# Small, Greasy and Charged: Redesigning a Minibinder Against an ASCH Domain

The target is an ASCH domain-containing protein from Alphaproteobacteria, possibly one domain of a longer chain. The binder is a 70-residue helical minibinder.

Target sequence: MRMGYTGWALPEEERARLLTLVPARYERLIAHHVTREYNVPEGHPLPAATAGDVVGVVDDGEGVQALIVEIDGTTDRPDGSTNHITWSLGPGRQPVESNSVIAGYGWRPVEPVTIRLEPRFFPL

Starting binder sequence: MTELERRLEAFRREQRALLDRIEAAGGEDPALSAEFTRKSTRVMKDPEFGRLILRHRSRYFKIFYAFFPG

Computed backbone of the complex, before any changes:
Amino acid sequence: MRMGYTGWALPEEERARLLTLVPARYERLIAHHVTREYNVPEGHPLPAATAGDVVGVVDDGEGVQALIVEIDGTTDRPDGSTNHITWSLGPGRQPVESNSVIAGYGWRPVEPVTIRLEPRFFPL
Amino acid sequence: MTELERRLEAFRREQRALLDRIEAAGGEDPALSAEFTRKSTRVMKDPEFGRLILRHRSRYFKIFYAFFPG
Repeated sequence: MRMGYTGWALPEEERARLLTLVPARYERLIAHHVTREYNVPEGHPLPAATAGDVVGVVDDGEGVQALIVEIDGTTDRPDGSTNHITWSLGPGRQPVESNSVIAGYGWRPVEPVTIRLEPRFFPL
Repeated sequence: MTELERRLEAFRREQRALLDRIEAAGGEDPALSAEFTRKSTRVMKDPEFGRLILRHRSRYFKIFYAFFPG
């Protein structure tokens, strides 16, 4: 039984377009996906949505930049944490830290930008 | 050590123990994995714990964020 997570991939064209609107602040560009559910077996149902809205931004000023995404009318994941795309990272920072940065610092609303998203299973 | 720090450390120990049990089962215990994820997410959603984890990444990161891709 292969374990992983479900969510959405950010298509390359959407990624390129978003980068013109929200430049990367740190040296390591991520801009890869939105996680929905952690630690599920392969074959777990994929989300049905194929679009979302970037509705917020956060930058901790110390190497973590992320975008907040509204999908199916909510920014909440099923577990009550927040839908987001880790955008860029400074040295020594990891993508998972976006969760604590969002929780700890909140995020700033922006004019929504609709983006296409591709449901996907990502293996651990 | 503050009360907040004491509480976070207690959660770290609890999650370390759950992670040890999951690893001993070869990663094949869905109930334990769900419990671990739920408890870690509860800690990660808390603004004060979130900031404290970020301050002490080397101690808390690999424990609370096990199985979390970002």

The structures here are computed models, and every effect on binding is a computed estimate too; nothing was measured.

The target's site centres on a helix that offers V96, E97, S100, V101 and G104. Beside it lie strand residues Y5, Y38 and N39, and loop residues D79, G80, S81 and R93. The surface is mixed: greasy patches, exposed backbone and charges of both signs.

The binder meets it with two helices and a tail. On helix 2, T41 and K45 reach D79 and its neighbours. On helix 3, R51, L54, R57, F61 and Y65 run along the target's helix. The tail, F67 to G70, lies against the strands. Each design below changes the parent sequence, meaning the best design so far.

## 1. G50S

Position 50 is near the start of binder helix 3, facing the target's helix. G50 has no side chain and makes only marginal contact with the target's S100. The substitution adds a small hydroxyl group.

Once G50S is introduced, the binder becomes a much tighter binder, by prediction. S50 now rests against S100 and A103. The likely reason is that serine fills a little empty space without crowding the helix opposite. S50 joins the parent sequence.

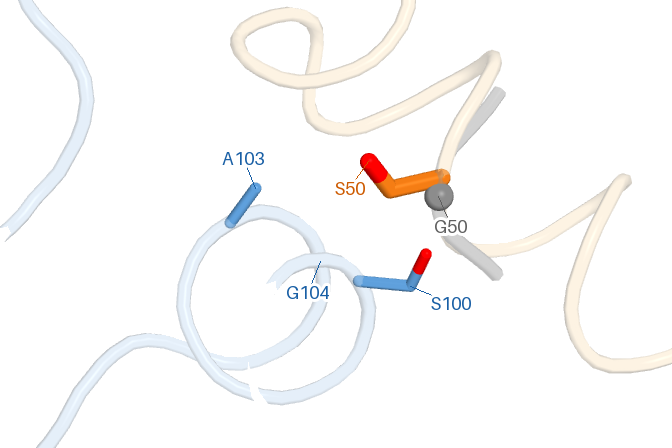
Close-up of G50S, with the old side chain in gray, the new one in orange and the target's S100, A103 and G104 in blue. Each close-up shows one of several predicted models, with close polar atoms joined by dashes; the text goes by what most predictions agree on, which may be fewer bonds.

## 2. K45V + S50Y + L54Q

Three contact residues change together. On helix 2, K45's side chain hydrogen-bonds to the backbone of the target's D79 and lies against G80 and S81. On helix 3, S50 touches S100 and A103, while L54 sits against S100, V101 and Y105.

If the binder is given K45V + S50Y + L54Q, it will likely bind the target far worse. The model finds no reliable placement for it. Valine cannot replace lysine's hydrogen bond, tyrosine is much bulkier than serine, and glutamine puts a polar group where leucine was greasy. Any of these could contribute, and this design cannot separate them. The parent sequence stays.

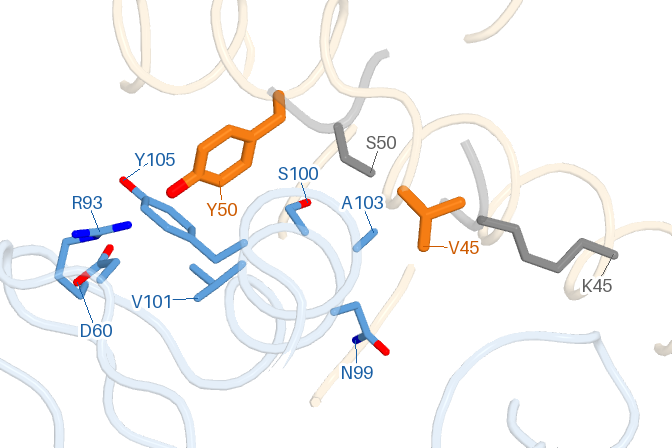
Close-up of K45V and S50Y, with the target's D60, R93, N99, S100, V101, A103 and Y105.

## 3. Y60I

Y60 is on helix 3 but has no lasting contact with the target. The substitution trades a large aromatic side chain with a hydroxyl for a smaller, purely greasy one.

The predicted binding call for Y60I is improved relative to the parent sequence. I60 does not touch the target either. Elsewhere, T37 gains contact with N39, T41 with Y38, and M44 with V96. In exchange, T41 leaves D79, R57 loses a salt bridge with E97, and Y65 loses a hydrogen bond to S100. These mixed changes don't explain the gain; an effect within the binder itself is possible. I60 is carried forward.

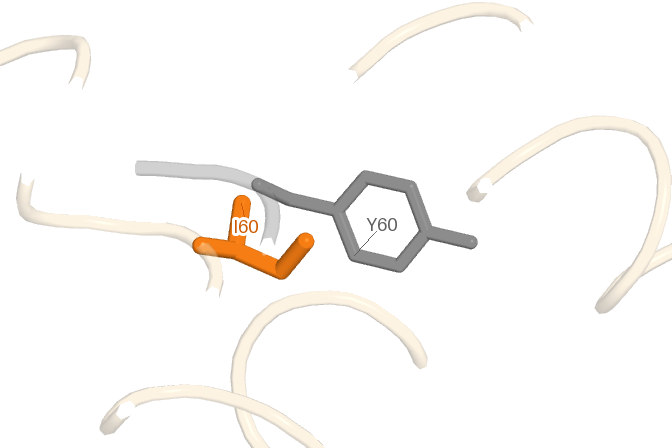
Close-up of Y60I, where no target residue is close enough to be drawn.

## 4. K45E + Y65H

K45 still holds the backbone of D79 and covers G80 and S81. Y65, near the end of helix 3, lies against the target's Q94 and V96. One substitution reverses a charge; the other swaps a large aromatic ring for a smaller, more polar one.

Predicted binding affinity following K45E + Y65H turns out much lower, and the modelled complex loses any dependable arrangement. Glutamate would bring negative charge close to the acidic D79, a plausible source of repulsion, though Y65H may share the blame. Neither substitution is kept.

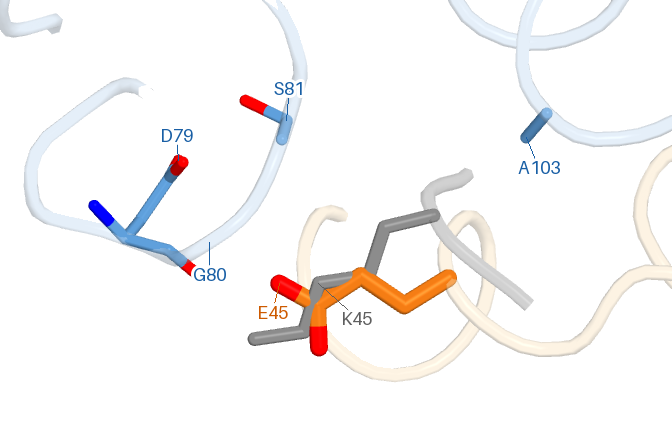
Close-up of K45E, laid onto the parent's pose, with the target's D79, G80, S81 and A103.

## 5. S33L

S33 is on helix 2, at the edge of the interface, where it just grazes the target's N39. Leucine is larger and greasy, and M3 is also nearby on the target.

Relative to the parent sequence, S33L probably binds far worse. With no trustworthy pose, there are no new contacts to read, and the old ones offer no clear explanation for so large a drop. S33 remains.

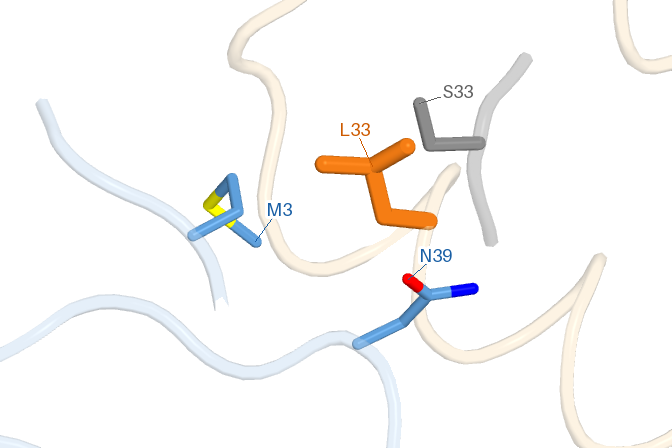
Close-up of S33L, with the target's M3 and N39.

## 6. R57Q + F68R

R57, midway along helix 3, forms a salt bridge with the target's E62 while lying against R93, whose like charge is close by. F68, in the tail, covers Y38 and V96. This design removes a charge at one position and adds one at the other.

Once R57Q + F68R is introduced, the binder becomes a much weaker binder in the model, and its docking is no longer defined. Glutamine cannot form R57's salt bridge, and arginine is a poor match for F68's greasy surroundings. Which matters more is unresolved. Both changes are dropped.

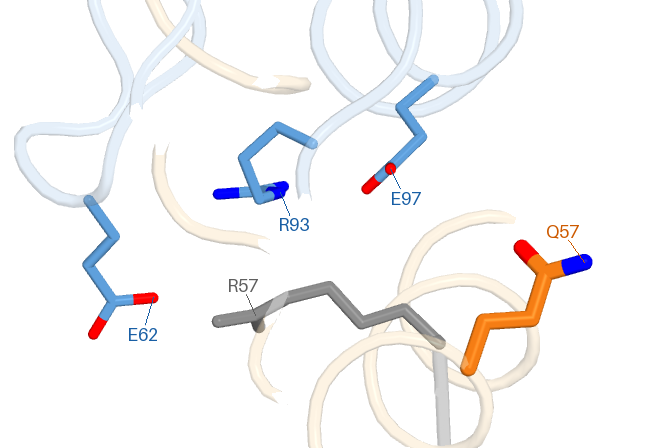
Close-up of R57Q, laid onto the parent's pose, with the target's E62, R93 and E97.

## 7. T41V + F49L

T41, on helix 2, lies against the target's Y38. F49, at the start of helix 3, has no stable target contact. Valine is about threonine's size but has no hydroxyl; leucine is smaller than phenylalanine and not aromatic.

If the binder is given T41V + F49L, it will likely bind the target better. V41 keeps Y38 and also touches D79, while L49 still makes no lasting contact. Valine's greasier surface may suit Y38, but the two substitutions were not tested apart. Both enter the parent sequence.

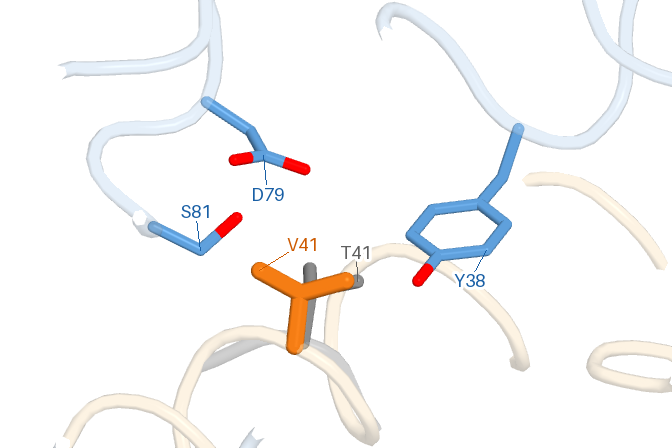
Close-up of T41V, with the target's Y38, D79 and S81.

## 8. S50V

S50 now hydrogen-bonds to the target's S100 as well as resting against it. Valine is only slightly larger than serine, but it cannot hydrogen-bond through its side chain.

The predicted binding call for S50V is much weakened relative to the parent sequence. The model no longer commits to a binding mode. As this is a single substitution, the loss belongs to position 50: valine's missing hydroxyl, its extra bulk, or both may be at fault. S50 stays.

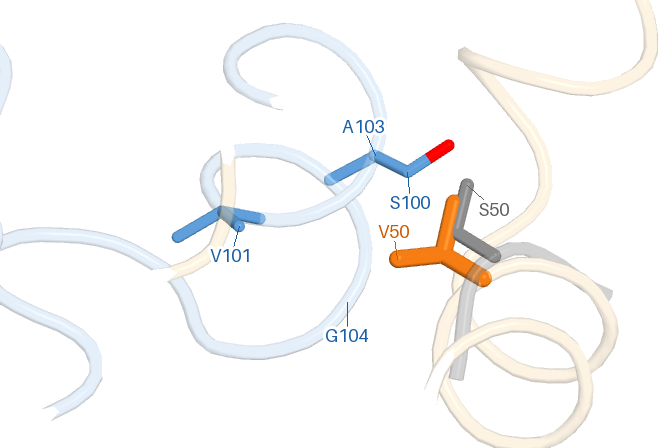
Close-up of S50V, laid onto the parent's pose, with the target's S100, V101, A103 and G104.

## 9. T37I + F61L + F68Y

T37, on helix 2, touches the target's N39. F61, on helix 3, covers V96 and E97. F68, in the tail, covers Y38 and V96. The design makes T37 greasier, removes F61's ring and adds a hydroxyl to F68.

Predicted binding affinity following T37I + F61L + F68Y turns out lower. I37 reaches both Y38 and N39, and Y68 keeps its contacts, but L61 touches only E97. Elsewhere S50 gains A103 yet loses its hydrogen bond to S100, V41 loses Y38, and P69 loses Y5. Leucine's smaller, non-aromatic side chain may cover V96 less well, though the trio can't be untangled. The parent sequence is unchanged.

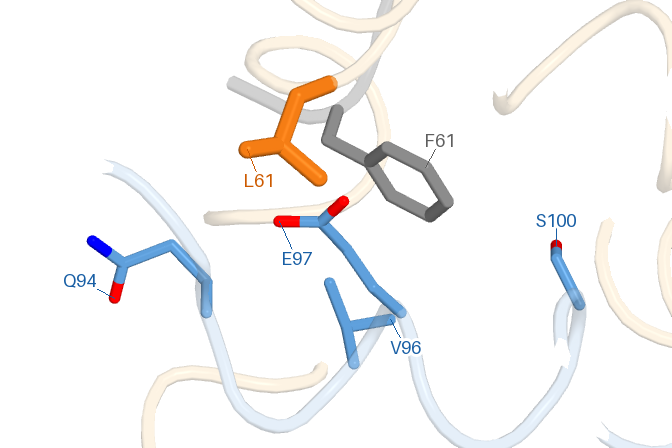
Close-up of F61L, with the target's Q94, V96, E97 and S100.

## 10. S50D + R57G

S50 keeps its hydrogen bond to S100, and R57 its salt bridge with E62 beside R93. Aspartate adds a negative charge at the first position; glycine removes the whole side chain at the second.

Relative to the parent sequence, S50D + R57G probably binds far worse, with no consistent pose. Glycine certainly cannot make R57's salt bridge, and a charge at position 50 may be poorly tolerated, but the pair shares the result. Neither goes forward.

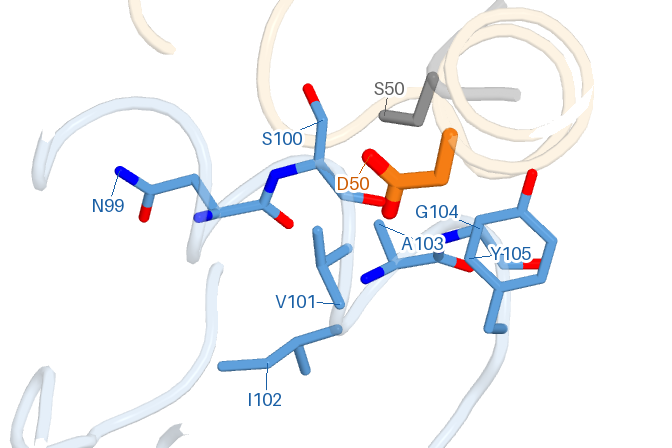
Close-up of S50D, laid onto the parent's pose, with the target's N99, S100, V101, I102, A103, G104 and Y105.

## 11. S50G + P69K

This design returns position 50 to glycine, giving up serine's contact and hydrogen bond with S100. It also replaces P69, a tail residue resting against the target's Y5 and L124, with a long, charged lysine.

Once S50G + P69K is introduced, the binder becomes a much weaker binder, the model suggests. It adopts a different pose, in which neither G50 nor K69 holds a lasting target contact. Losing serine's hydroxyl and proline's greasy surface could each contribute. The parent sequence keeps S50 and P69.

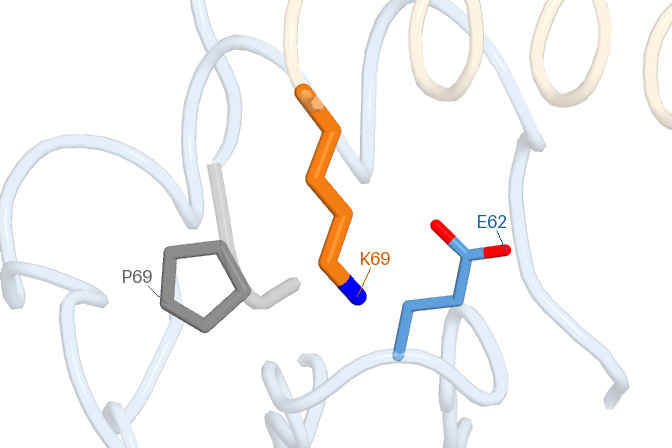
Close-up of P69K, with the old binder laid onto the new pose and the target's E62 drawn.

## 12. R57Y

Here R57 changes alone. Tyrosine is large enough to make contact and can hydrogen-bond, but it lacks the positive charge that pairs with the target's E62.

If the binder is given R57Y, it will likely bind the target far worse. Its predicted position becomes unreliable. The loss of charge beside E62 is the simplest explanation, and size alone evidently doesn't compensate. R57 is retained.

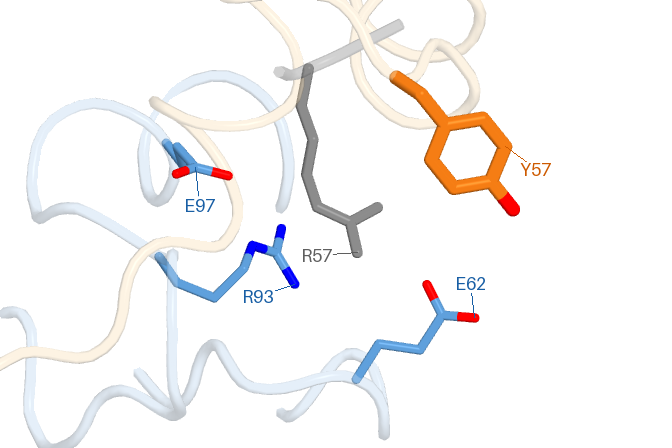
Close-up of R57Y, laid onto the parent's pose, with the target's E62, R93 and E97.

## 13. L54Q + A66Q

L54, at the heart of helix 3, sits against the target's S100, V101 and Y105. A66, in the tail, has a glancing contact with L124. Both become glutamine, which is polar and, at position 66, much larger.

The predicted binding call for L54Q + A66Q is much weakened relative to the parent sequence. The binder shifts: Q54 only brushes G104 and Y105, Q66 has no stable contact, and T37, V41 and M44 lose N39, Y38 and V96. Replacing leucine's greasy side chain with a polar one probably hurts, but A66Q may add to it. Both are set aside.

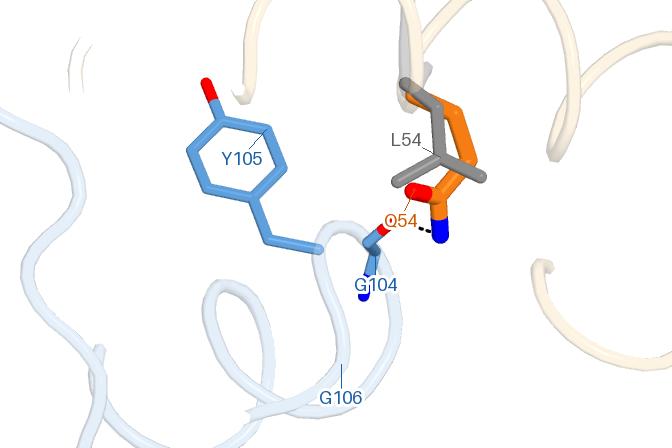
Close-up of L54Q, with the old binder laid onto the new pose and the target's G104, Y105 and G106.

## 14. R57W

R57 changes alone again, this time to tryptophan: the largest side chain, aromatic and uncharged. The parent's arginine still pairs with E62 and lies along R93.

Predicted binding affinity following R57W turns out much lower, without a settled pose. As with tyrosine, a big aromatic cannot supply the charge that E62 appears to favor. R57 stays.

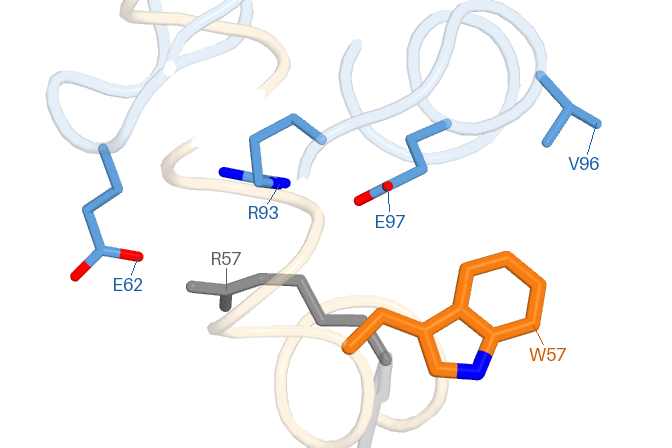
Close-up of R57W, laid onto the parent's pose, with the target's E62, R93, V96 and E97.

## 15. D46S + R51K + F61M

D46, in the loop before helix 3, makes slight contact with A103. R51's side chain hydrogen-bonds to the backbone of G104 and lies against G104 and Y105. F61 covers V96 and E97. The substitutions remove a negative charge, keep a positive one, and trade a ring for a flexible greasy chain.

Relative to the parent sequence, D46S + R51K + F61M probably binds about the same. S46 and M61 keep the old contacts. K51 still touches G104 and Y105 but loses the hydrogen bond, while G70's backbone gains hydrogen bonds to R77 and H84. Similar chemistry at 51 and 61 may explain the small net effect. None of the three is adopted.

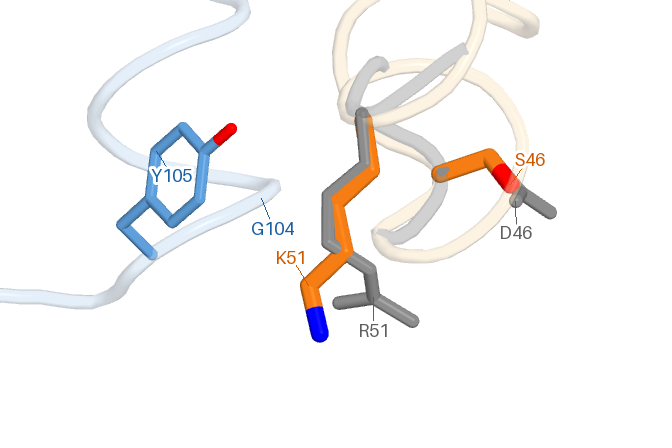
Close-up of D46S and R51K, with the target's G104 and Y105.

## 16. S33H

Position 33 returns, with serine still only skimming N39. Histidine is larger and has a ring that can make both polar and greasy contacts.

Once S33H is introduced, the binder becomes neither a clearly tighter nor a clearly weaker binder in the prediction. H33 touches M3 and N39. E28 gains a hydrogen bond to M1's backbone and contact with M1, and P30 meets M3; meanwhile T37 loses N39 and V41 loses Y38. Gains at this edge may be offset by losses further along helix 2. Serine is kept.

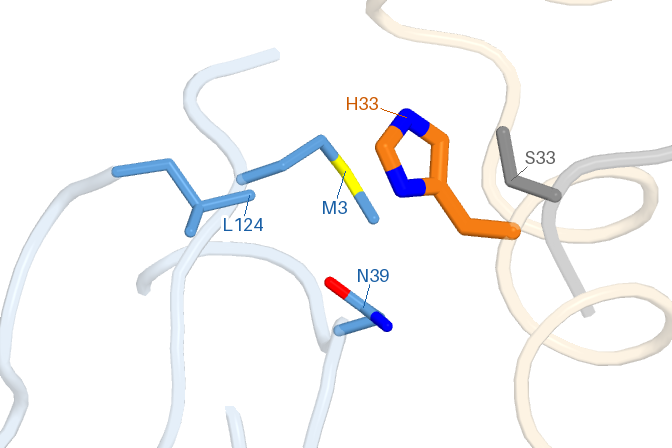
Close-up of S33H, with the target's M3, N39 and L124.

## 17. S33L + M44F + I53M

Leucine is tried again at 33, now with company. M44, on helix 2, lies against the target's V96 and N99 and becomes an aromatic phenylalanine. I53, on helix 3, barely meets S100 and becomes a more flexible methionine.

If the binder is given S33L + M44F + I53M, it will likely bind the target better. L33 covers M3 and N39, F44 keeps V96 and N99, and M53 stays marginal. T37 and the backbone of F67 gain hydrogen bonds to N39, and F61 reaches S100, though S50 loses its hydrogen bond there. More greasy surface near M3 and V96 may help, but no single substitution can take the credit. All three join the parent sequence.

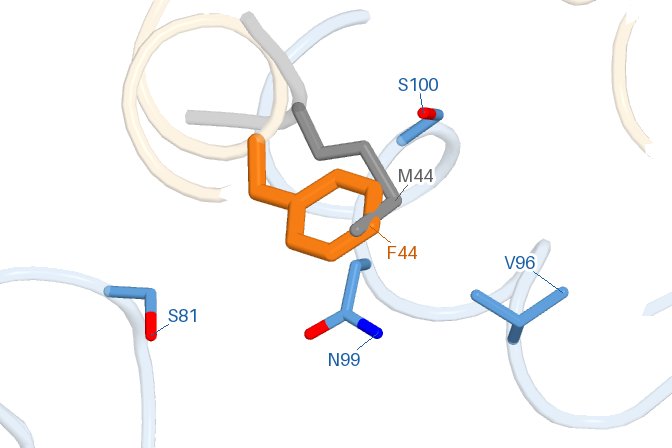
Close-up of M44F, with the target's S81, V96, N99 and S100.

## 18. F61K

F61 now covers V96, E97 and S100. Lysine gives up the ring for a long, positively charged chain, close to the acidic E97.

The predicted binding call for F61K is weakened relative to the parent sequence. K61 finds no lasting target contact. F44 gains Y38, F67 gains N39, and R57 switches its salt bridge from E62 to E97. Those gains don't seem to replace the greasy cover F61 gave V96. F61 stays.

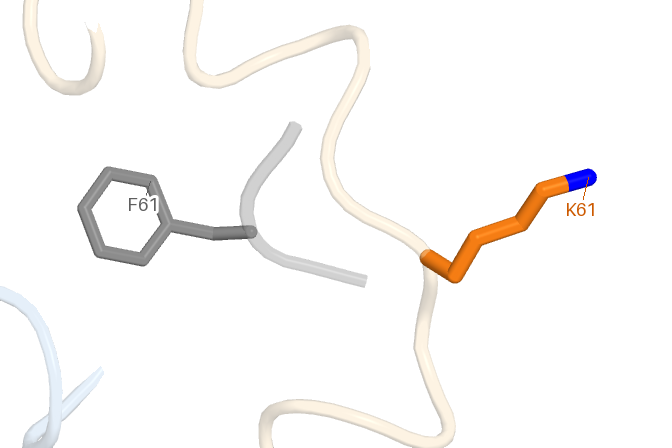
Close-up of F61K, with the old binder laid onto the new pose and no target residue close enough to be drawn.

## What this target wants from a binder

The best design overall is the one carrying S33L, T41V, M44F, G50S, I53M, F49L and Y60I. It is predicted to bind far better than the starting binder.

Final binder sequence: MTELERRLEAFRREQRALLDRIEAAGGEDPALLAEFTRKSVRVFKDPELSRLMLRHRSRIFKIFYAFFPG

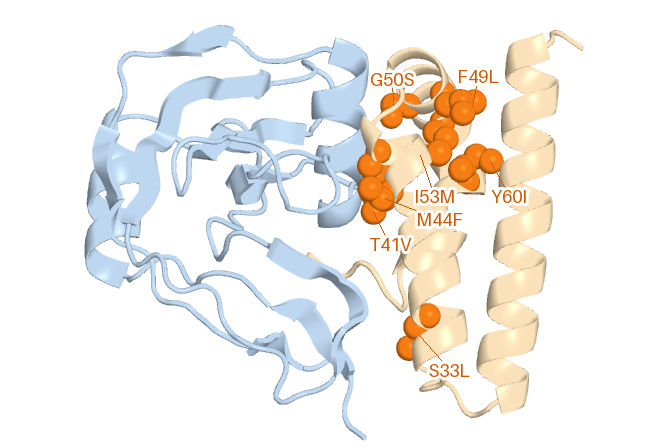
The whole final complex, with the target in pale blue, the binder in pale orange and the side chains that differ from the start as orange spheres.

The predictions favor a small, polar residue at position 50, against S100 and A103. Serine beats glycine there, and valine alone costs a great deal; tyrosine and aspartate appear only in failing combinations.

Position 57 calls for positive charge near E62. Tyrosine and tryptophan each fail alone, and glutamine and glycine fail in combinations. Lysine remains untested.

Position 61 wants a greasy side chain over V96. Phenylalanine is the safest choice, methionine is tolerated in a neutral combination, and lysine is worse.

Elsewhere the evidence is less direct, because substitutions came together. It favors keeping leucine at 54, lysine at 45 beside D79, and the greasy tail residues F68 and P69. At 51, a positive charge facing G104 seems sufficient. On helix 2, valine at 41 and phenylalanine at 44 belong to improved designs, while leucine at 33 depends on context: poor alone, acceptable alongside M44F and I53M.

What to avoid, then, is bulk or charge at position 50, loss of charge at 57, and polar or charged replacements where the binder covers V96 and V101.